Changing a nanobody against a RelE/ParE family toxin

A tyrosine on a helix, with acidic residues close by, was the most distinctive feature of this site on a type II toxin-antitoxin system RelE/ParE family toxin from Cytophagales. Every structure here was generated by a model, and every effect on binding was predicted from those structures rather than measured.

Toxin sequence, possibly a single domain: MYQVKLSNRASKTLEKLADGIYERLVDAIHALADNPRPSDCKKLKGQQGYRIRVGEYRVIYDIEDDQLLVFVIDVGHRREIYR

Starting nanobody: QVQLQESGGGLVQPGGSLRLSCAASGDISRILAVGWYRQSPGKQRELVATILSSGFTMHVYSVKGRFTISRENAKNAWYLQMNSLKPEDTGVYYCHARLTNRPSSWGQGTQVTVSS

In silico complex, binder last:
């Protein structure tokens, strides 16, 4: 199982979310610890990292397989985050 | 309503360790997540680590594996093990409970001072 680390930006976004979307997002992030490359992830264009979608929100993260680490770079609404 | 009480803070030399404790009472069935936050003088309160009711943990990268959040279900208690402490870790540490359909709950804080 991979460890999960959050950027300060991602942690601040998560703490502000309503309970429903918070639960869905943290569940999706938890699933990345078991499988950091789920079938619905996409590698970002022109930058390092991956993206998954949770409703109208996106989780931007990177994977360090040698360290068994998922680093959550950003969490945000699709209109306020990378397309 | 949930009441939180922190303990375990104190003065420690750089490189030392402390274990913070957070005891919860009241309607603990509403707790979605418990987190530890810290506030350094003149700075905003920031998350250190959180643990979900499922047991899944998340830590902010800045603590780089030096801190570990855990829970003891039988005691309704949460812990923050802090190792390899640095002067920049100095601050007031707060326990925080995110609740289902209720305002979140904060403890009163415990002071951690890392100084030679």
């Amino acid at each position: 199982m991979y460890q999960v680390k959050l950027s300060n930006r991602a942690s601040k976004t998560l703490e502000k979310l309503a309970d429903g979307i918070y639960e869905r997002l943290v569940d999706a992030i938890h699933a990345l610890a078991d499988n950091p490359r789920p079938s619905d992830c996409k590698k970002l264009k022109g930058q390092q990292g991956y993206r998954i979608r949770v409703g109208e929100y996106r989780v931007i993260y990177d994977i360090e397989d040698d360290q068994l680490l998922v680093f959550v770079i950003d969490v945000g609404h699709r209109r306020e985050i990378y397309r | 309503q949930v009441q939180l009480q922190e303990s375990g803070g104190g003065l420690v030399q750089p490189g030392g360790s402390l274990r913070l404790s957070c005891a919860a009472s009241g309607d603990i069935s509403r707790i979605l997540a418990v987190g530890w936050y810290r506030q350094s003088p003149g700075k905003q309160r920031e998350l250190v680590a959180t643990i979900l009711s499922s047991g899944f943990t998340m830590h902010v990268y800045s603590v780089k594996g030096r801190f570990t959040i855990s829970r003891e279900n039988a005691k309704n208690a949460w812990y923050l093990q802090m190792n390899s402490l640095k002067p920049e870790d100095t601050g007031v540490y707060y326990c925080h409970a995110r609740l289902t359909n209720r305002p979140s709950s904060w403890g009163q804080g415990t002071q951690v001072t890392v100084s030679s």

Numbering ran sequentially along each chain, without an antibody scheme. The nanobody's CDR2 lay against the toxin's Val4 to Leu6 strand and the helix bearing Tyr22, Val26 and His30, while CDR1 and CDR3 met the region around Asp19. Each step changed the nanobody and was compared with the incumbent, the best design so far.

Step 1. Isoleucine in place of Leu32 (CDR1) and proline in place of Ser54 (CDR2) greatly reduced predicted binding. Leu32 had rested against the toxin's Asp19, while Ser54 only grazed its His30. The model could not place the variant reliably, so its contacts were unknown. Proline restricts the backbone and may have distorted CDR2. The starting design remained the incumbent.

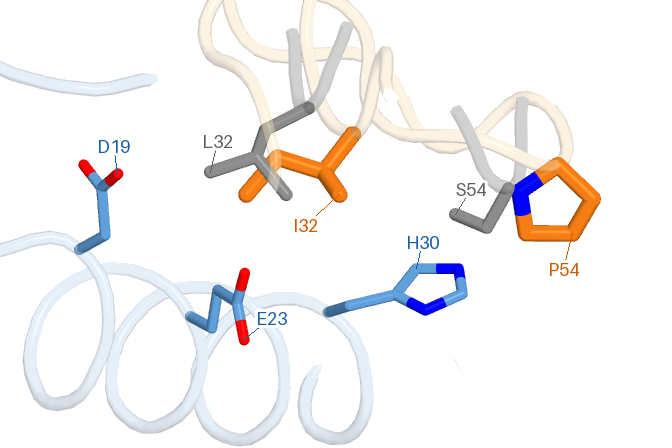
Ile32 and Pro54 near the toxin's Asp19, Glu23 and His30, with old side chains gray, new ones orange and toxin residues blue. The close-ups each come from a single predicted structure, whose polar contacts are dashed; some don't hold up in repeat predictions, and the text doesn't count them.

Step 2. With glutamate in place of Leu52 (CDR2) and threonine in place of Arg98 (CDR3), the design came out far behind in the prediction. Leu52 had covered the toxin's Tyr22 and Val26, a poor setting for a charge. Arg98 had formed a salt bridge with the toxin's Asp19, hydrogen-bonded to the backbone of Glu15 and Leu17, and leaned on Tyr22. Threonine is too short to do all that, and no dependable pose emerged.

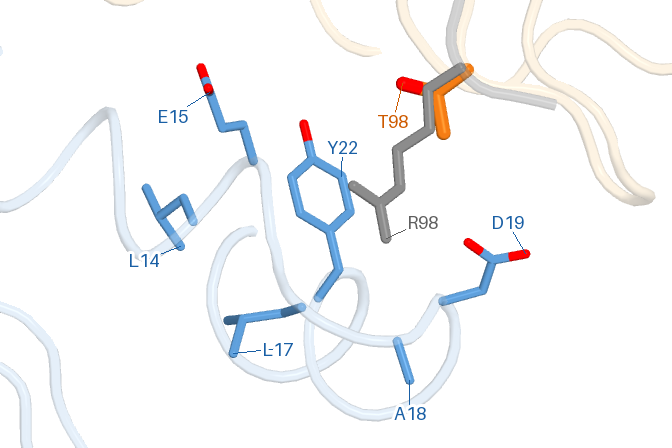
Threonine in place of Arg98, overlaid on the earlier pose beside the toxin's Glu15, Leu17 and Asp19.

Step 3. Isoleucine in place of Leu32, valine in place of Phe56 and phenylalanine in place of His59 were together predicted to be very harmful. In CDR2, Phe56 had spanned the toxin's Val4, Ile29 and His30, and His59 had made a backbone hydrogen bond with its Leu6. The new pose was uncertain, but valine probably covered too little of the ring's patch.

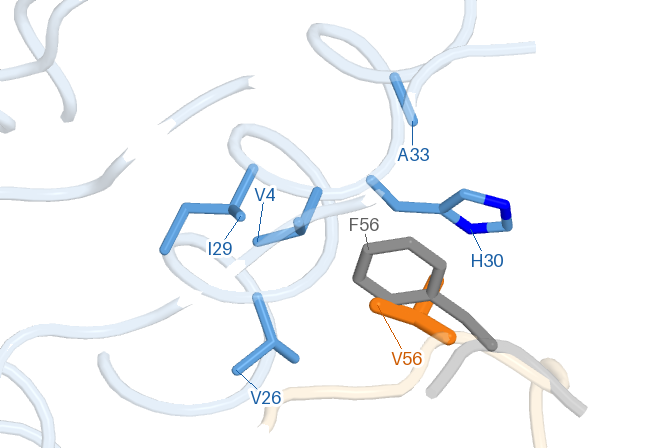
Valine in place of Phe56, overlaid on the earlier pose near the toxin's Val4, Ile29 and His30.

Step 4. Aspartate in place of Ala33 (CDR1), alanine in place of Ser54 and proline in place of Phe56 made the design much less likely to bind, by the model. The first two residues had only brushed the toxin's Tyr22 and His30, respectively. With no trustworthy pose, I could only suspect the lost ring, a constrained CDR2 or the charge beside Tyr22.

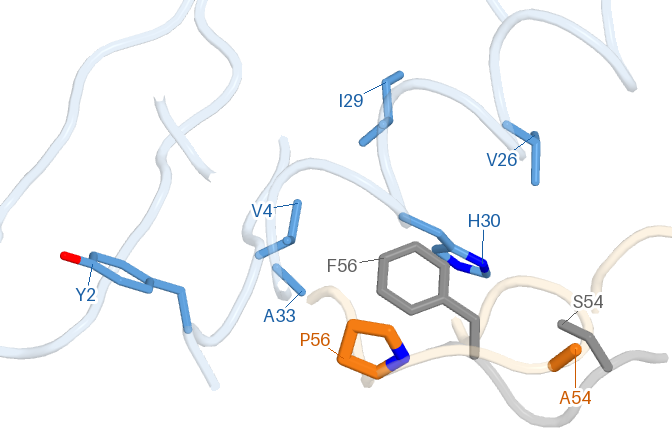
Proline in place of Phe56 and alanine in place of Ser54, with the toxin's Val4, Val26, Ile29 and His30.

Step 5. Valine in place of Leu52 and phenylalanine in place of Arg98 were predicted to weaken binding sharply. The complex was left unresolved. Valine offered less reach toward the toxin's Val26. Phenylalanine might still have met its Tyr22, but could supply neither arginine's salt bridge nor its hydrogen bonds.

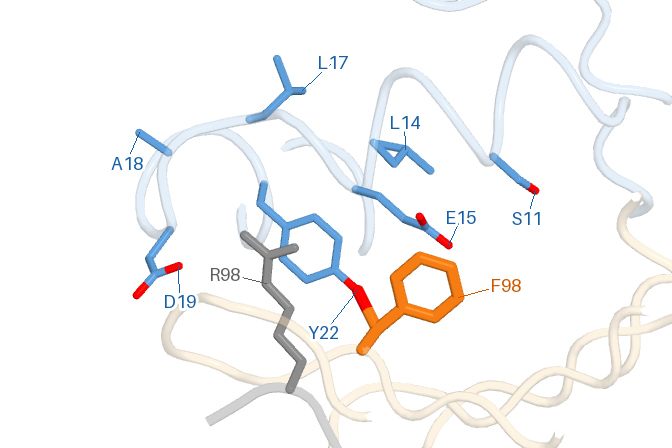
Phenylalanine in place of Arg98, among the toxin's Glu15, Leu17, Asp19 and Tyr22.

Step 6. Predicted binding was reduced with isoleucine in place of Leu32, arginine in place of Ser54 and lysine in place of Arg98. The drop was plain, though smaller than the earlier ones, and the pose was again doubtful. Lysine kept a positive charge for the toxin's Asp19, but its single amino group may not have replaced a broad guanidinium that served several partners at once.

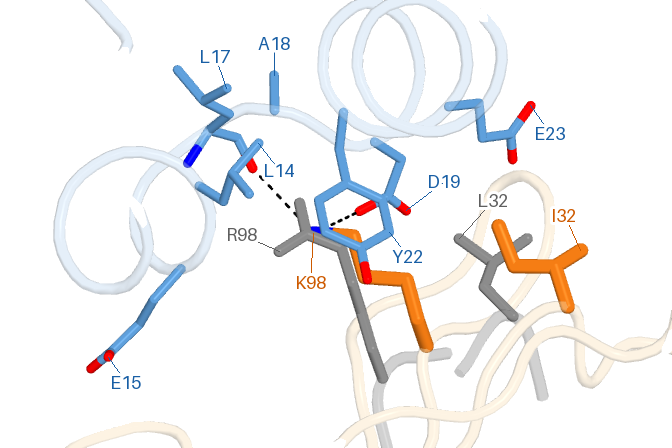
Lysine in place of Arg98 and isoleucine in place of Leu32, near the toxin's Glu15, Asp19, Tyr22 and Glu23.

Step 7. The variant with asparagine in place of Leu32, leucine in place of Ala33 and arginine in place of His59 fell far behind in the prediction. No convincing placement was found. Asparagine removed nonpolar surface from CDR1, leucine may have crowded the toxin's Tyr22, and arginine put a positive charge near its Lys5. Any of these could have contributed.

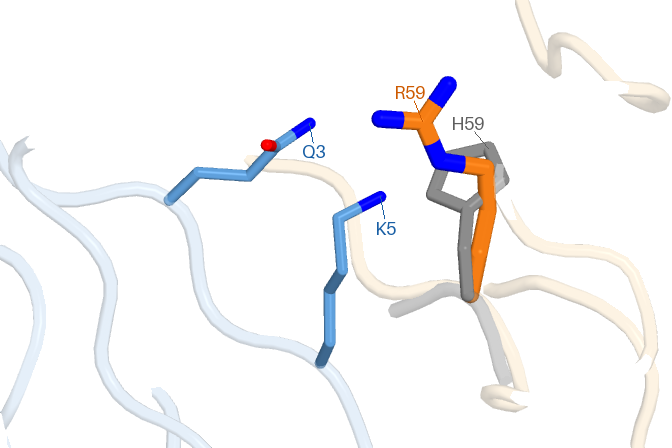
Arginine in place of His59, beside the toxin's Gln3 and Lys5.

Step 8. Lysine in place of Arg98 and valine in place of Leu99, both in CDR3, cut predicted binding heavily. Leu99 had made only glancing contact with the toxin's Asp19, so losing arginine's network seemed the likelier cause. Without a reliable pose, an effect of valine on the loop's shape remained possible. The starting design was still the incumbent.

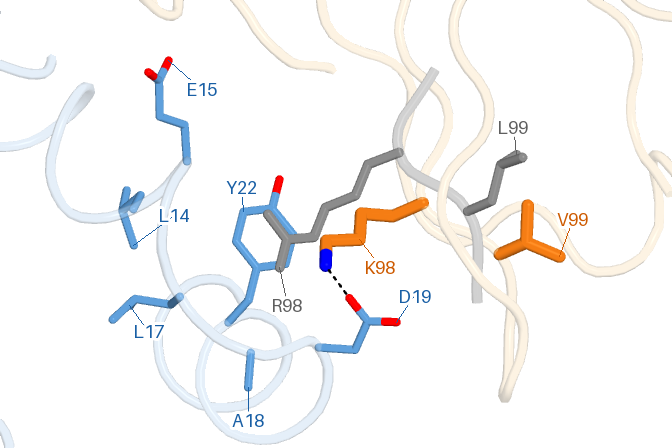
Lysine in place of Arg98 and valine in place of Leu99, with the toxin's Glu15, Leu17, Asp19 and Tyr22.

Step 9. Tyrosine in place of His59 and histidine in place of Leu99 improved predicted binding. Tyr59 kept the backbone hydrogen bond with the toxin's Leu6, a bond that does not use the side chain, and His99 skimmed its Asp19 as leucine had. Elsewhere, the nanobody's Leu52 lost contact with the toxin's Tyr22. These contacts did not explain the gain. Both changes entered the incumbent.

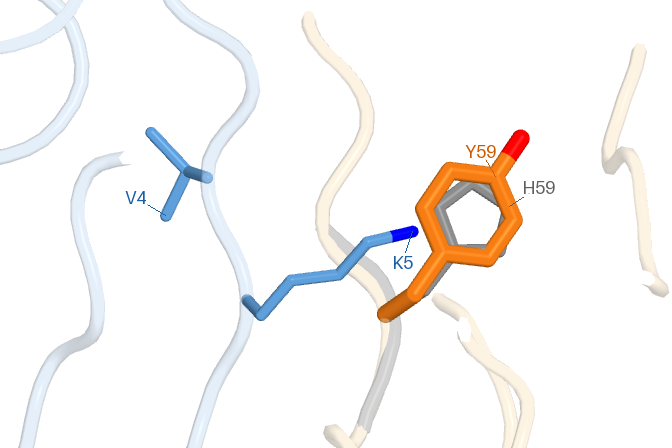
Tyrosine in place of His59, beside the toxin's Val4 and Lys5.

Step 10. Valine in place of Phe56 and phenylalanine in place of Tyr59 left the design far less likely to bind, by the model. The pose became unreliable. Position 59 lost only a hydroxyl and had been bonding through its backbone, so I suspected the missing ring over the toxin's Val4, Ile29 and His30, although the two changes were never separated.

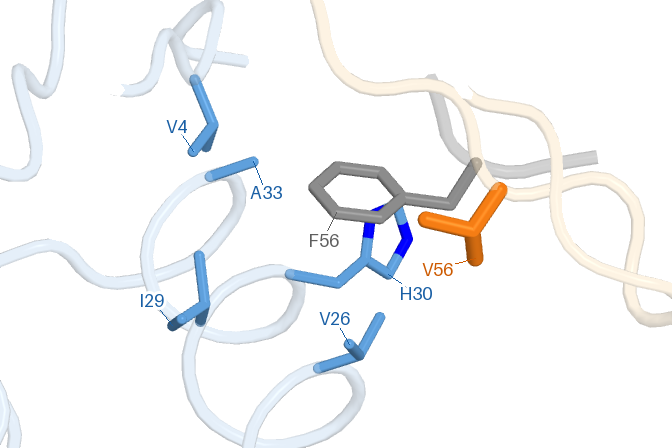
Valine in place of Phe56, facing the toxin's Val4, Val26, Ile29 and His30.

Step 11. Tyrosine in place of both Phe56 and Arg98 was predicted to be severely harmful. Position 56 stayed aromatic but brought a hydroxyl to a largely nonpolar patch, while position 98 lost its charge opposite the toxin's Asp19. The model settled on no clear pose, and the arginine loss could have masked whether Tyr56 was tolerable.

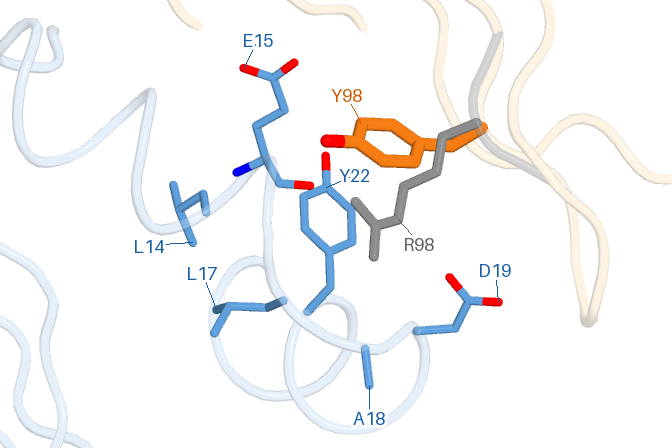
Tyrosine in place of Arg98, overlaid on the earlier pose near the toxin's Glu15, Asp19 and Tyr22.

Step 12. Isoleucine in place of Leu32 and aspartate in place of Ser104 were predicted to strengthen binding. In the incumbent, Leu32 had lain against the toxin's Glu23, and isoleucine reached both Glu23 and Tyr22. Position 104 made no consistent toxin contact with either residue. The added packing was a plausible cause, though aspartate could have acted indirectly. Both changes were kept, suggesting that isoleucine had not itself caused the losses in steps 1, 3 and 6.

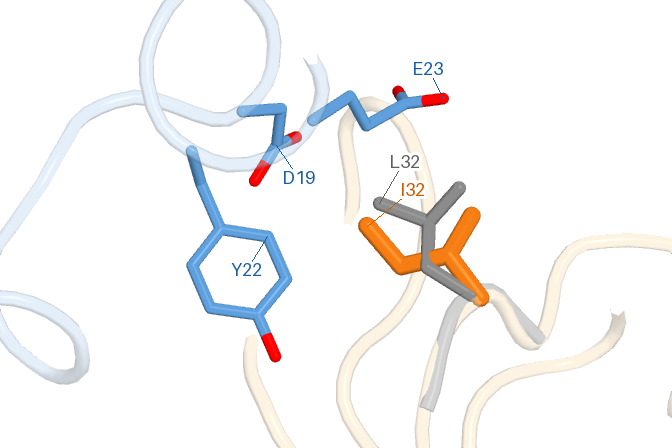
Isoleucine in place of Leu32, with the toxin's Asp19, Tyr22 and Glu23.

Step 13. Arginine in place of Ser54, histidine in place of Phe56 and phenylalanine in place of Tyr59 put the design well behind in the prediction. Phe56 had by now been covering the toxin's Val4, His30 and Ala33. The variant's placement was uncertain, but histidine's smaller, more polar ring probably suited that surface less well. The other two changes could also have mattered.

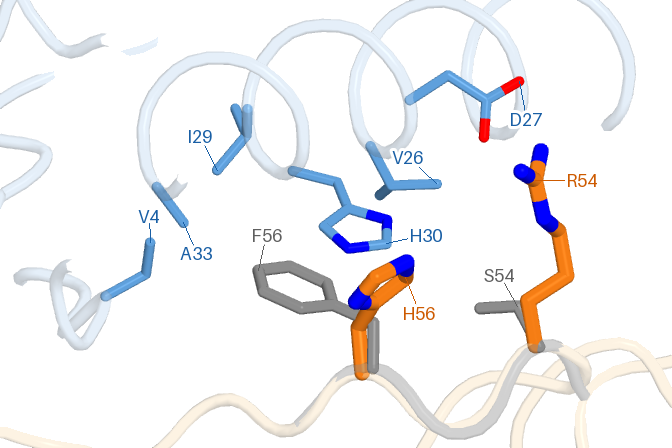
Histidine in place of Phe56 and arginine in place of Ser54, overlaid on the earlier pose near the toxin's Val4, Asp27 and His30.

Step 14. With tyrosine in place of Met58 (CDR2) and valine in place of Thr100 (CDR3), predicted binding was greatly reduced. Met58 had nestled among the toxin's Val4, Leu6 and Val26, whereas Thr100 had scarcely met its Asp19 and Glu23. No credible pose resulted. A rigid ring may not have fitted where flexible methionine had.

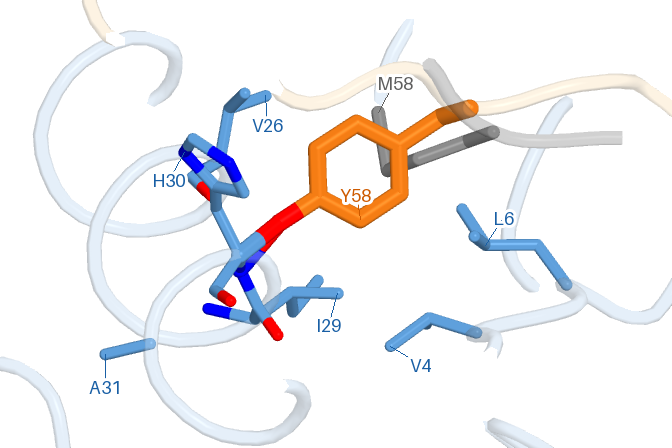
Tyrosine in place of Met58, among the toxin's Val4, Leu6, Val26 and Ile29.

Step 15. Asparagine in place of both Leu52 and Arg98 was predicted to weaken binding drastically. The model gave no firm arrangement. One amide replaced the nonpolar partner of the toxin's Val26, and the other, short and neutral, was unlikely to link its Asp19 with the backbone of Glu15 and Leu17.

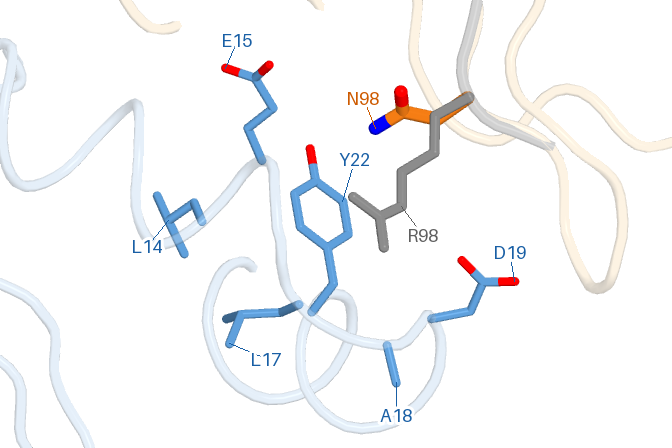
Asparagine in place of Arg98, overlaid on the earlier pose beside the toxin's Glu15, Leu17 and Asp19.

Step 16. Valine in place of Ile32 and glycine in place of Ala33 made binding much less likely, by the model. Both old residues had pressed against the toxin's Tyr22, and Ile32 also against its Glu23. Removing a carbon from each may have thinned that packing, and glycine may have loosened CDR1, but the pose was too uncertain to tell.

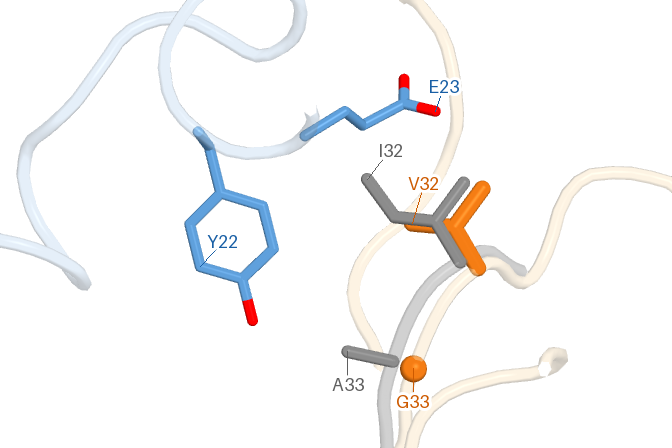
Valine in place of Ile32 and glycine in place of Ala33, overlaid on the earlier pose by the toxin's Tyr22 and Glu23.

Step 17. The design with isoleucine in place of Leu52, asparagine in place of Ser54 and histidine in place of Tyr59 came out ahead in the prediction. All three kept their predecessors' toxin contacts: packing on Val26, a light touch on His30 and the backbone bond with Leu6, respectively. The nanobody's Phe56 gained contact with the toxin's Val26, while its Glu46 lost a hydrogen bond to the toxin's Asn8. CDR2 may have seated more snugly, though no single change could be credited. This became the incumbent, with the original His59 restored.

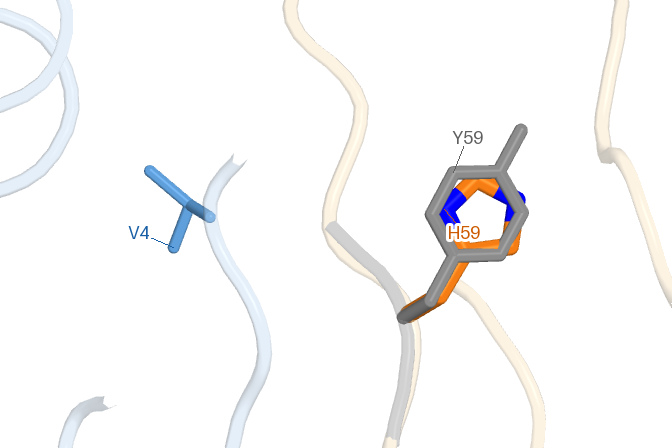
Histidine in place of Tyr59, next to the toxin's Val4.

Step 18. Serine in place of Asn54, threonine in place of Phe56 and isoleucine in place of Arg98 were predicted to do great harm. No reliable complex was modelled. Serine had served in earlier incumbents, so the likelier causes were the loss of the ring over the toxin's Val4, Val26, Ile29 and His30 and of the charge facing its Asp19.

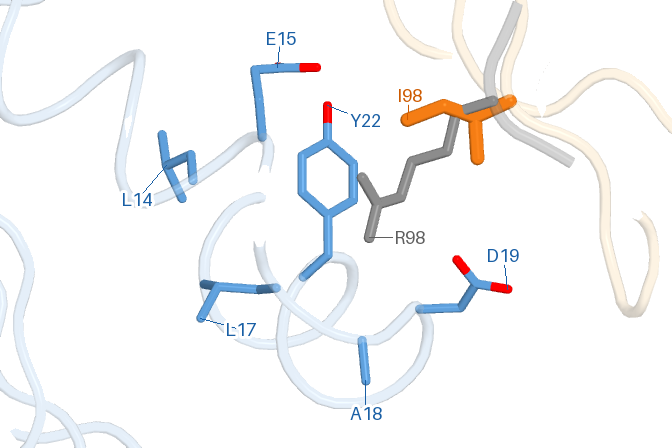
Isoleucine in place of Arg98, overlaid on the earlier pose near the toxin's Glu15, Asp19 and Tyr22.

Step 19. Isoleucine in place of Met58 and aspartate in place of Asn101 (CDR3) reduced predicted binding steeply. The pose could not be trusted. Branched isoleucine may have fitted poorly among the toxin's Val4, Leu6 and Val26. Asn101 had hydrogen-bonded through its backbone to the toxin's Asp19, so aspartate risked repulsion between like charges.

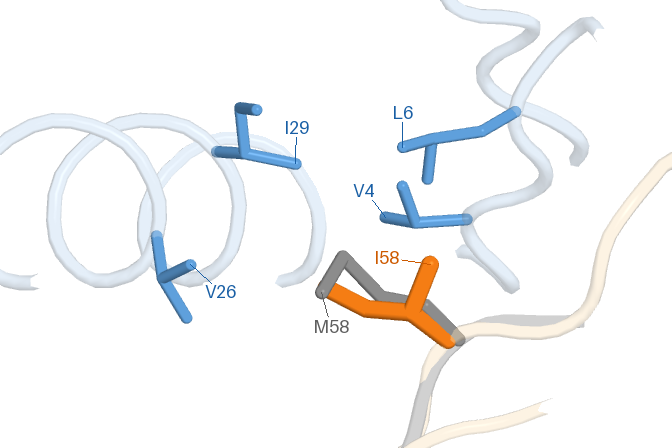
Isoleucine in place of Met58, with the toxin's Val4, Leu6, Val26 and Ile29.

The best design overall came from step 17. It differed from the start at Ile32, Ile52, Asn54, His99 and Asp104, and came out far ahead of it in the prediction, with a confidently modelled interface.

Final nanobody: QVQLQESGGGLVQPGGSLRLSCAASGDISRIIAVGWYRQSPGKQRELVATIISNGFTMHVYSVKGRFTISRENAKNAWYLQMNSLKPEDTGVYYCHARHTNRPDSWGQGTQVTVSS

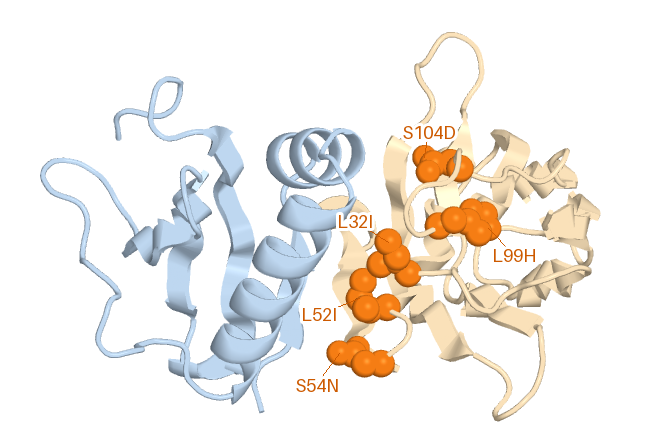
The final complex, with the toxin pale blue, the nanobody pale orange and side chains that differ from the start as orange spheres.

The predictions favored a nanobody that paired backbone with the toxin's strand and covered the neighboring nonpolar surface. His59 and Tyr61 bonded to the backbone of the toxin's Leu6, with histidine or tyrosine accepted at 59, and Tyr61 also lay on its Lys5 and Phe71. The patch formed by the toxin's Val4, Leu6, Val26, Ile29 and His30 suited a large nonpolar ring at nanobody position 56, flexible methionine at 58 and leucine or isoleucine at 52. The framework's Tyr37 and Leu47 added packing on the toxin's Glu15 and Ser11.

Around the toxin's Tyr22 and Asp19, the predictions favored isoleucine at nanobody position 32, small alanine at 33, neutral asparagine at 101 and especially arginine at 98, which combined charge pairing, hydrogen bonding and packing. They argued against replacing Arg98 even with lysine, replacing Phe56 or Met58, shrinking the CDR1 contacts, and putting polar groups at 52 or an acid beside the toxin's Asp19. Because changes always came in groups, each of these preferences remained an inference.